# A minibinder on the helix and strand of a nucleotide kinase

The surface covered by this binder lies near the C-terminus of a deoxynucleotide monophosphate kinase from Burkholderiaceae. A helix presents aromatic and aliphatic side chains and an arginine, a neighbouring strand offers backbone groups for hydrogen bonding, and a polar loop joins the two.

Target sequence: MNYPQVIALVGNAGAGKSTVADFLTHEHGYKLVKFAGPLKNMLRAIGLNDDEVNGSLKEVPCNLLCGKTPRHAMVTLGTEWGRDLIGENFWTGLWEEETCSYLNSGFNVVVDDCRFPNEYEAIKRRGGIAWHIVRPEHAGSSIPGHRSEGALSSYYDEMHQITNQNSIDWLQFIVQRILQAHGEPA

Starting sequence of the 69-residue minibinder: NGESEAEAKAEAEALVDEFFALLKAKGVTDDLDILSVLQEFHVENPSLQAVFSDKSLFKRFQRRLDAYQ

The two are predicted to dock like this:
Amino acid sequence: MNYPQVIALVGNAGAGKSTVADFLTHEHGYKLVKFAGPLKNMLRAIGLNDDEVNGSLKEVPCNLLCGKTPRHAMVTLGTEWGRDLIGENFWTGLWEEETCSYLNSGFNVVVDDCRFPNEYEAIKRRGGIAWHIVRPEHAGSSIPGHRSEGALSSYYDEMHQITNQNSIDWLQFIVQRILQAHGEPA
Amino acid sequence: NGESEAEAKAEAEALVDEFFALLKAKGVTDDLDILSVLQEFHVENPSLQAVFSDKSLFKRFQRRLDAYQ
Repeated sequence: MNYPQVIALVGNAGAGKSTVADFLTHEHGYKLVKFAGPLKNMLRAIGLNDDEVNGSLKEVPCNLLCGKTPRHAMVTLGTEWGRDLIGENFWTGLWEEETCSYLNSGFNVVVDDCRFPNEYEAIKRRGGIAWHIVRPEHAGSSIPGHRSEGALSSYYDEMHQITNQNSIDWLQFIVQRILQAHGEPA
Repeated sequence: NGESEAEAKAEAEALVDEFFALLKAKGVTDDLDILSVLQEFHVENPSLQAVFSDKSLFKRFQRRLDAYQ
């Protein structure tokens, strides 16, 4: 079975992207490569811990950051320095380098933090596919995009939608079937 | 919340039958389209979730889906 080599998981916070990524990594040997990985490592090199970079302290003012939050530091380092001063494709280029290394070693790659058009373009350059994970807020009433956070909303029609019904069993079942459908030769 | 396990399973089985009838009526044959229809059907029929609570029911559902695809 030749599964997709690159899968991007797109969706709002809390949609279930990490659950799908965990399934792919643990059950199918995918390697998780995040666009924000190098940025977060730079903050760890300054001395921030995992709660400050990924967790409950991200929004909390930090003395090490002169009273700014870790989120503020990540936004300014990522956008004002990386994208604006180094280059628009700086972060995506790092992602492409790490992804190509895994692909050349025979691993498939999943990315769960694809949020911007240039990131999506990098996915497509690698022949990757994107899954739009949606968690319905009201059963029987589909109001997707009501909490619009997606710079990718105009690309949703190109993505296969996965609906998270608040059941891990359901989500894993649907992901498995979609994975097989994408991976089969024409 | 007080429905018996047997009643939930019977309802889920009926929904599975309804789903495959819907697929046939729509003429859907592409695997990704089938899965899209399944997801929409589950949103409208949450009781289908009981399929995943019973190993025998889940295996039967999978076999029907495989045979259809």

The binder's second helix lies against both the target strand, His160 to Thr163, and the target helix, where contacts extend from Asp169 to His182. Its third and fourth helices reach target Ser167, Asp169, Trp170, Phe173 and Arg177. Throughout, residues numbered above 69 belong to the target.

All structures and outcomes here come from computed predictions of the interface, with no affinity measured. Each trial mutates the template, the best design so far, which is initially the starting sequence.

## The target loop at Gln165 and the start of the helix

Trial 1 makes V43R in the binder's second helix, where Val43 rests against target Gln165. The mutation is predicted to hurt binding severely, and the template stays. No reliable pose emerges, so contacts cannot explain the loss, though a long, charged side chain may fit poorly beside this loop.

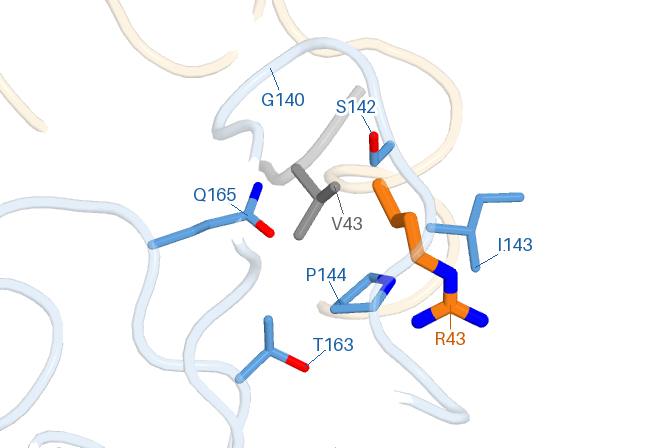
V43R near target Ser142, Thr163 and Gln165, with the old side chain in gray, the new one in orange and target residues in blue. Here and below, any dashes link polar atoms that lie close in one sampled model; the text follows the consensus of the predictions, so the two can differ.

Trial 2 makes H42F next door. Binder His42 lies against target Gln165 and Trp170, and its backbone hydrogen-bonds to Gln165. The change seems to help modelled binding, and Phe42 joins the template. It keeps these contacts, including the hydrogen bond, which needs no particular side chain. Nearby, binder Leu35 gains Ile174, Leu38 trades Ile174 for Phe173, and Phe52 leaves Asp169. A less polar ring may suit Trp170 in this setting.

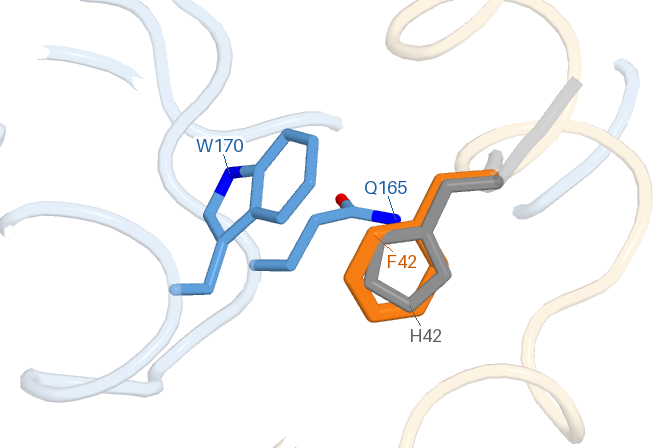
H42F beside target Gln165 and Trp170.

Trial 3 combines P46W/F52K/Q62I. Binder Pro46 grazes target Ala139, Phe52 covers Trp170 and Phe173, and Gln62 touches Phe173. The computed effect is strongly unfavorable, and none is kept. Trp46 finds no lasting partner, Ile62 stays on Phe173, and Lys52 leaves the aromatic pair for Asp169. Losing ring-against-ring packing is a plausible cost, even with binder Leu48 now reaching Trp170, but the mutations cannot be judged separately.

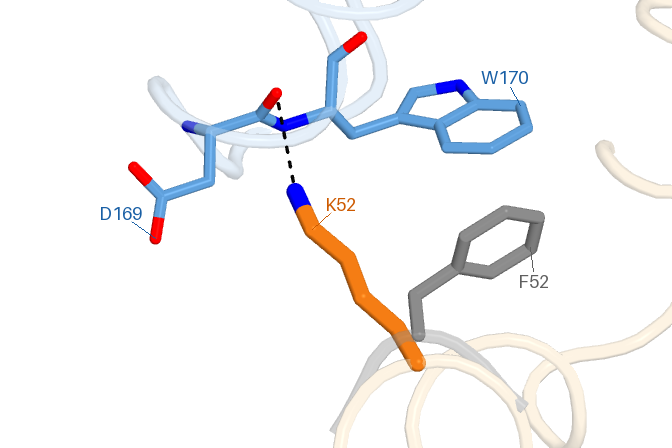
F52K with target Asp169 and Trp170, the old binder superimposed on the new pose.

## The face of the target helix and the adjoining strand

Trial 4 turns to L65W in the binder's fourth helix, where Leu65 sits against target Phe173 and Arg177. It is expected to weaken binding greatly and is dropped. The binder can no longer be placed with confidence. An indole may simply need more room than this leucine site offers.

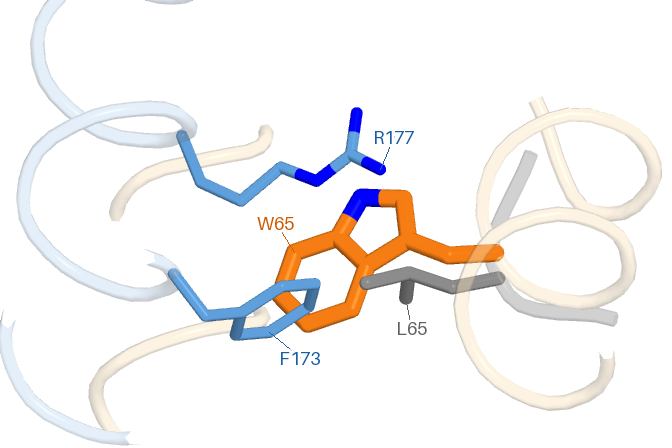
L65W beside target Phe173 and Arg177.

Trial 5 combines L35V/P46K/F58Y. Binder Leu35 nestles among target Ile174, Arg177 and Ile178, Pro46 skims Ala139, and Phe58 meets Phe173. The set appears to hurt predicted binding badly, leaving the template unchanged. Val35 and Tyr58 keep their predecessors' partners, while Lys46 just reaches Gln165. Binder Phe42 gains Asn166 but loses its backbone hydrogen bond to Gln165. That loss, or looser filling by the shorter valine, could contribute, although no single mutation can be blamed.

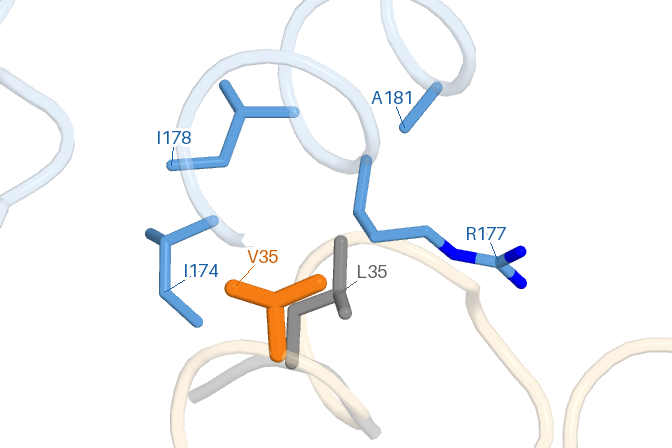
L35V among target Ile174, Arg177, Ile178 and Ala181.

Trial 6 makes Q39F. Binder Gln39 hydrogen-bonds to the backbone of target Gln161 and Thr163 and to the Thr163 side chain, while touching Trp170 and Ile174. The predicted effect is highly unfavorable, so Gln39 stays. No dependable pose is found. A glutamine amide can both donate and accept hydrogen bonds along a strand edge, and a phenyl ring probably leaves those groups unsatisfied while adding bulk.

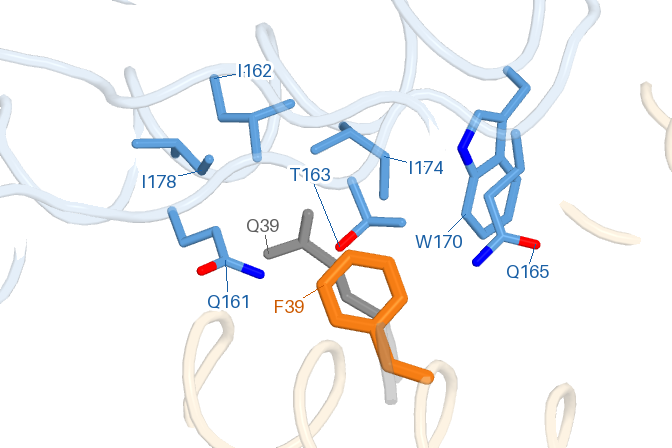
Q39F with target Gln161, Thr163, Trp170 and Ile174 among the surrounding residues.

## Around target Arg177 and Ala181

Trial 7 concerns L32F, early in the binder's second helix, where Leu32 touches target His160, Ala181 and His182. It is predicted to help binding, and Phe32 enters the template alongside Phe42. The partners remain the same, which suggests that a broad, flat ring fits the histidines and the small alanine more fully than leucine does.

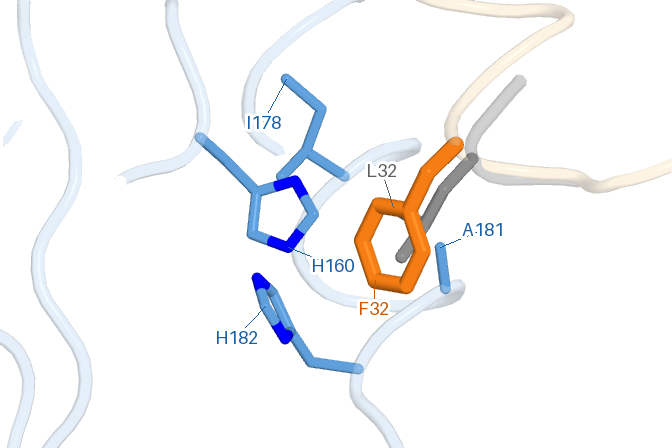
L32F with target His160, Ile178, Ala181 and His182.

Trial 8 makes Q62N. In this template, binder Gln62 only brushes target Phe173 and Arg177. The shortening seems to matter little for computed binding and is not carried forward. Asn62 forms backbone and side-chain hydrogen bonds with Arg177, while binder Phe52 regains Asp169 and Phe42 loses its packing against Gln165. The new bonds may do little more than replace bonds to water.

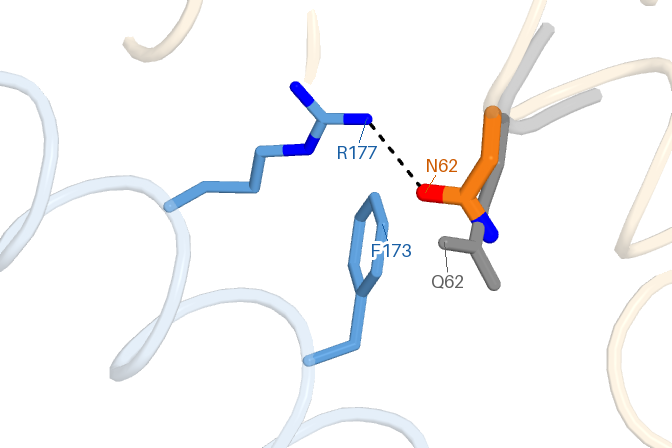
Q62N beside target Phe173 and Arg177.

Trial 9 makes D31S, where binder Asp31 has only glancing contact with target Ala181. The modelled effect is about neutral, and the template keeps Asp31. Ser31 settles against Ala181 and hydrogen-bonds to target Glu184. These contacts lie at the rim, where competition from water probably limits their value.

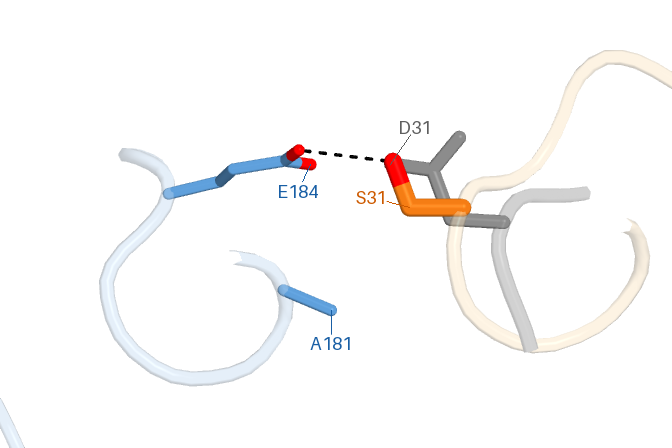
D31S beside target Ala181 and Glu184.

Trial 10 takes up Q69Y at the binder's C-terminus, where Gln69 hydrogen-bonds to target Arg177. It is predicted to hurt binding and is set aside. Tyr69 hardly reaches the arginine. Binder Leu35 also loses Ile174, and Leu38 loses Trp170 and Phe173, although Val43 gains Thr163. The cost may reflect both the missing bond and looser central packing.

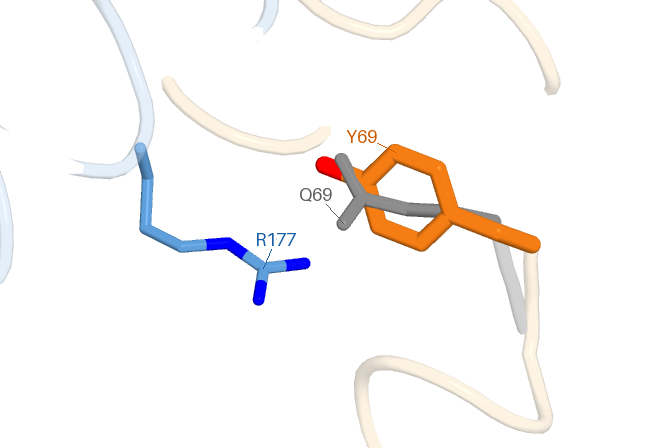
Q69Y beside target Arg177.

Trial 11 makes L35F, at the binder leucine lodged among target Ile174, Arg177 and Ile178. This seems to damage predicted binding heavily, and Leu35 remains. The variant has no trustworthy pose. A rigid ring is probably hard to accommodate here, even though the same substitution is favored one helical turn away at position 32.

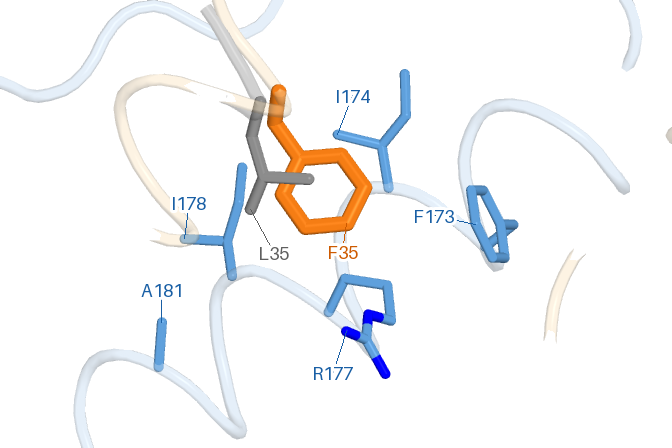
L35F among target Phe173, Ile174, Arg177, Ile178 and Ala181.

## Along the length of the target helix

Trial 12 combines F32Q/F42L/Q62M. Binder Phe32 lies on target His160, Ala181 and His182, Phe42 lies on Gln165 and Trp170, and Gln62 lightly touches Phe173 and Arg177. The computed effect is strongly unfavorable, and the set is discarded. The binder adopts a different pose, with Gln32 hydrogen-bonding to Ser167 and Asp169, Leu42 against Phe173 and Arg177, and Met62 against Thr163. Removing both rings may undermine the original orientation, but the individual contributions are unresolved.

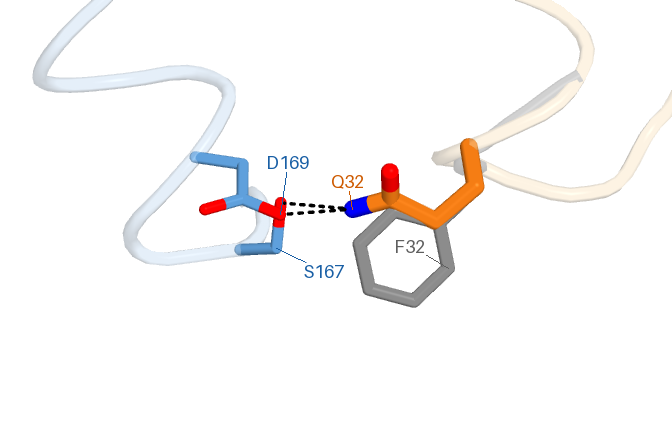
F32Q with target Ser167 and Asp169, the old binder superimposed on the new pose.

Trial 13 brings D31I to the binder aspartate that skims target Ala181. It is expected to hurt binding greatly, and Asp31 stays. Ile31 rests on Ala181, as serine does, so the contacts do not explain the difference. Possibly a bulky, β-branched, nonpolar residue suits this early part of the binder helix less well than aspartate or serine.

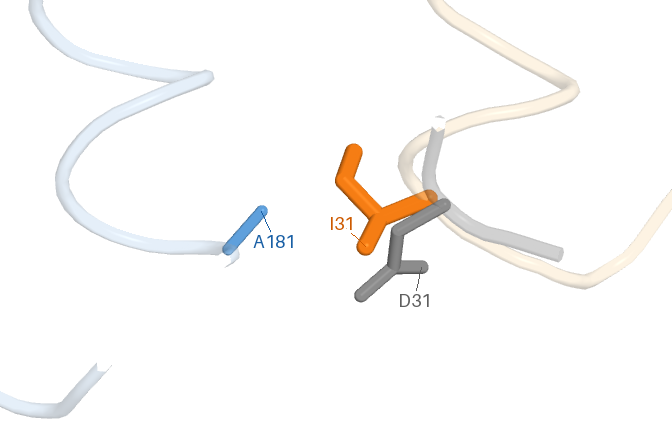
D31I beside target Ala181.

Trial 14 combines K26E/F42H/F58L. Lys26, in the binder's first helix, has no persistent target contact, Phe42 touches target Gln165 and Trp170, and Phe58 touches Phe173. Together the mutations seem to help predicted binding, and all three enter the template. Glu26 also lacks a steady partner, Leu58 keeps Phe173, and His42 keeps its neighbours while recovering the backbone hydrogen bond to Gln165. Target Thr163 gains a hydrogen bond from Gln39 and packing from Val43, and binder Phe52 reaches Asp169. Closer seating on the strand may explain the gain. Since F42H reverses a mutation that is favorable alone in trial 2, histidine cannot be assumed to deserve the credit.

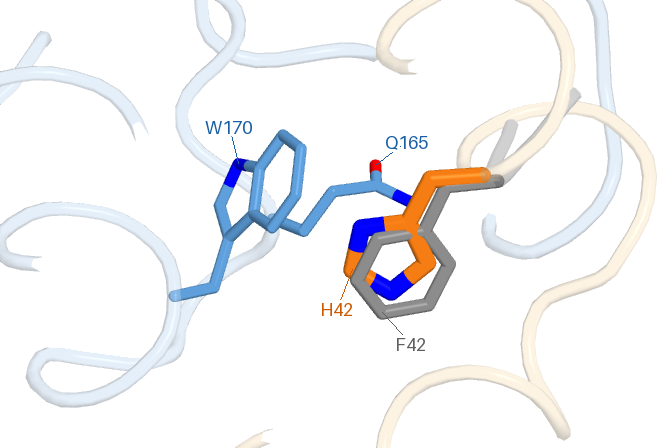
F42H beside target Gln165 and Trp170.

Trial 15 makes L38M, where binder Leu38 lies across target Trp170 and Phe173. The modelled effect is very unfavorable, and leucine is retained. Met38 touches the same rings, but the Gln39 hydrogen bond to the Thr163 side chain disappears, as does the packing of Val43 on Thr163 and Phe52 on Asp169. The longer, unbranched chain may shift how the binder sits.

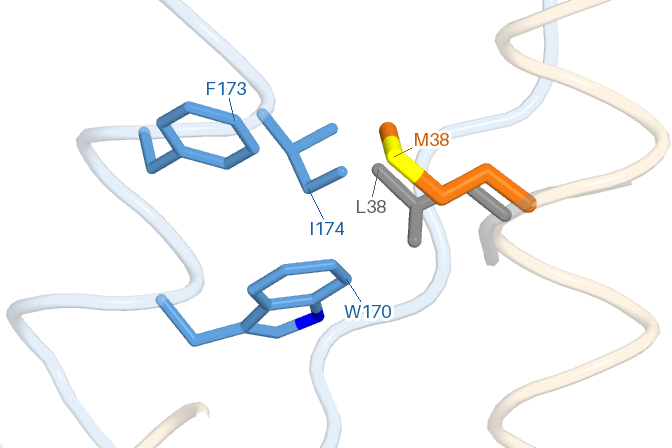
L38M with target Trp170, Phe173 and Ile174.

Trial 16 considers D66S in the binder's fourth helix, where Asp66 forms a salt bridge with target Arg177. It is predicted to weaken binding and is not kept. Ser66 makes no lasting target contact, presumably because it is too short and lacks the complementary charge.

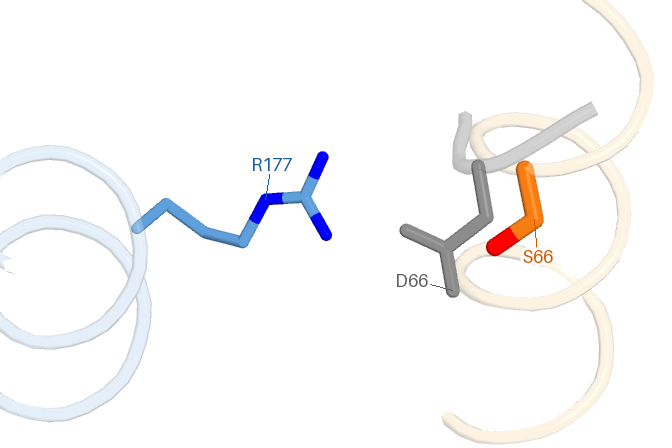
D66S beside target Arg177.

## The interface as a whole

The best design is the template from trial 14, predicted to bind far better than the start and modelled with a confident interface. It carries K26E/L32F/F58L, with position 42 back at its original histidine.

Final sequence: NGESEAEAKAEAEALVDEFFALLKAEGVTDDFDILSVLQEFHVENPSLQAVFSDKSLLKRFQRRLDAYQ

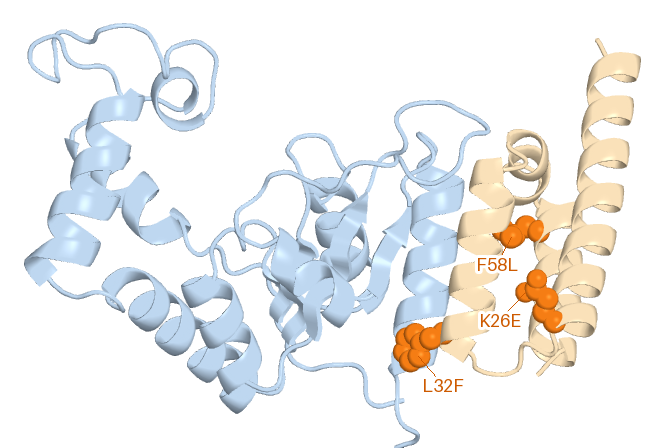
The whole final complex, with the target in pale blue, the binder in pale orange and side chains that differ from the start as orange spheres.

The predictions favor a closely fitted nonpolar face on the target helix. Binder position 32 does well with an aromatic ring against His160, Ala181 and His182, while positions 35 and 38 prefer leucine to the alternatives tried. Binder Phe52 covers Trp170 and Phe173, Leu58 and Phe61 add to the packing on Phe173, and Leu65 lies along Arg177. Position 42 accommodates histidine or phenylalanine beside Gln165 and Trp170.

Among polar contacts, the predictions favor an amide at binder position 39 to pair with the target strand and a carboxylate at 66 to meet Arg177. They also prefer a small polar residue to isoleucine at 31, and glutamine to tyrosine at 69. They argue against aromatic bulk at 35, 39 and 65, arginine at 43, and even the conservative methionine at 38. Extra hydrogen bonds from positions 31 and 62 bring no clear predicted gain.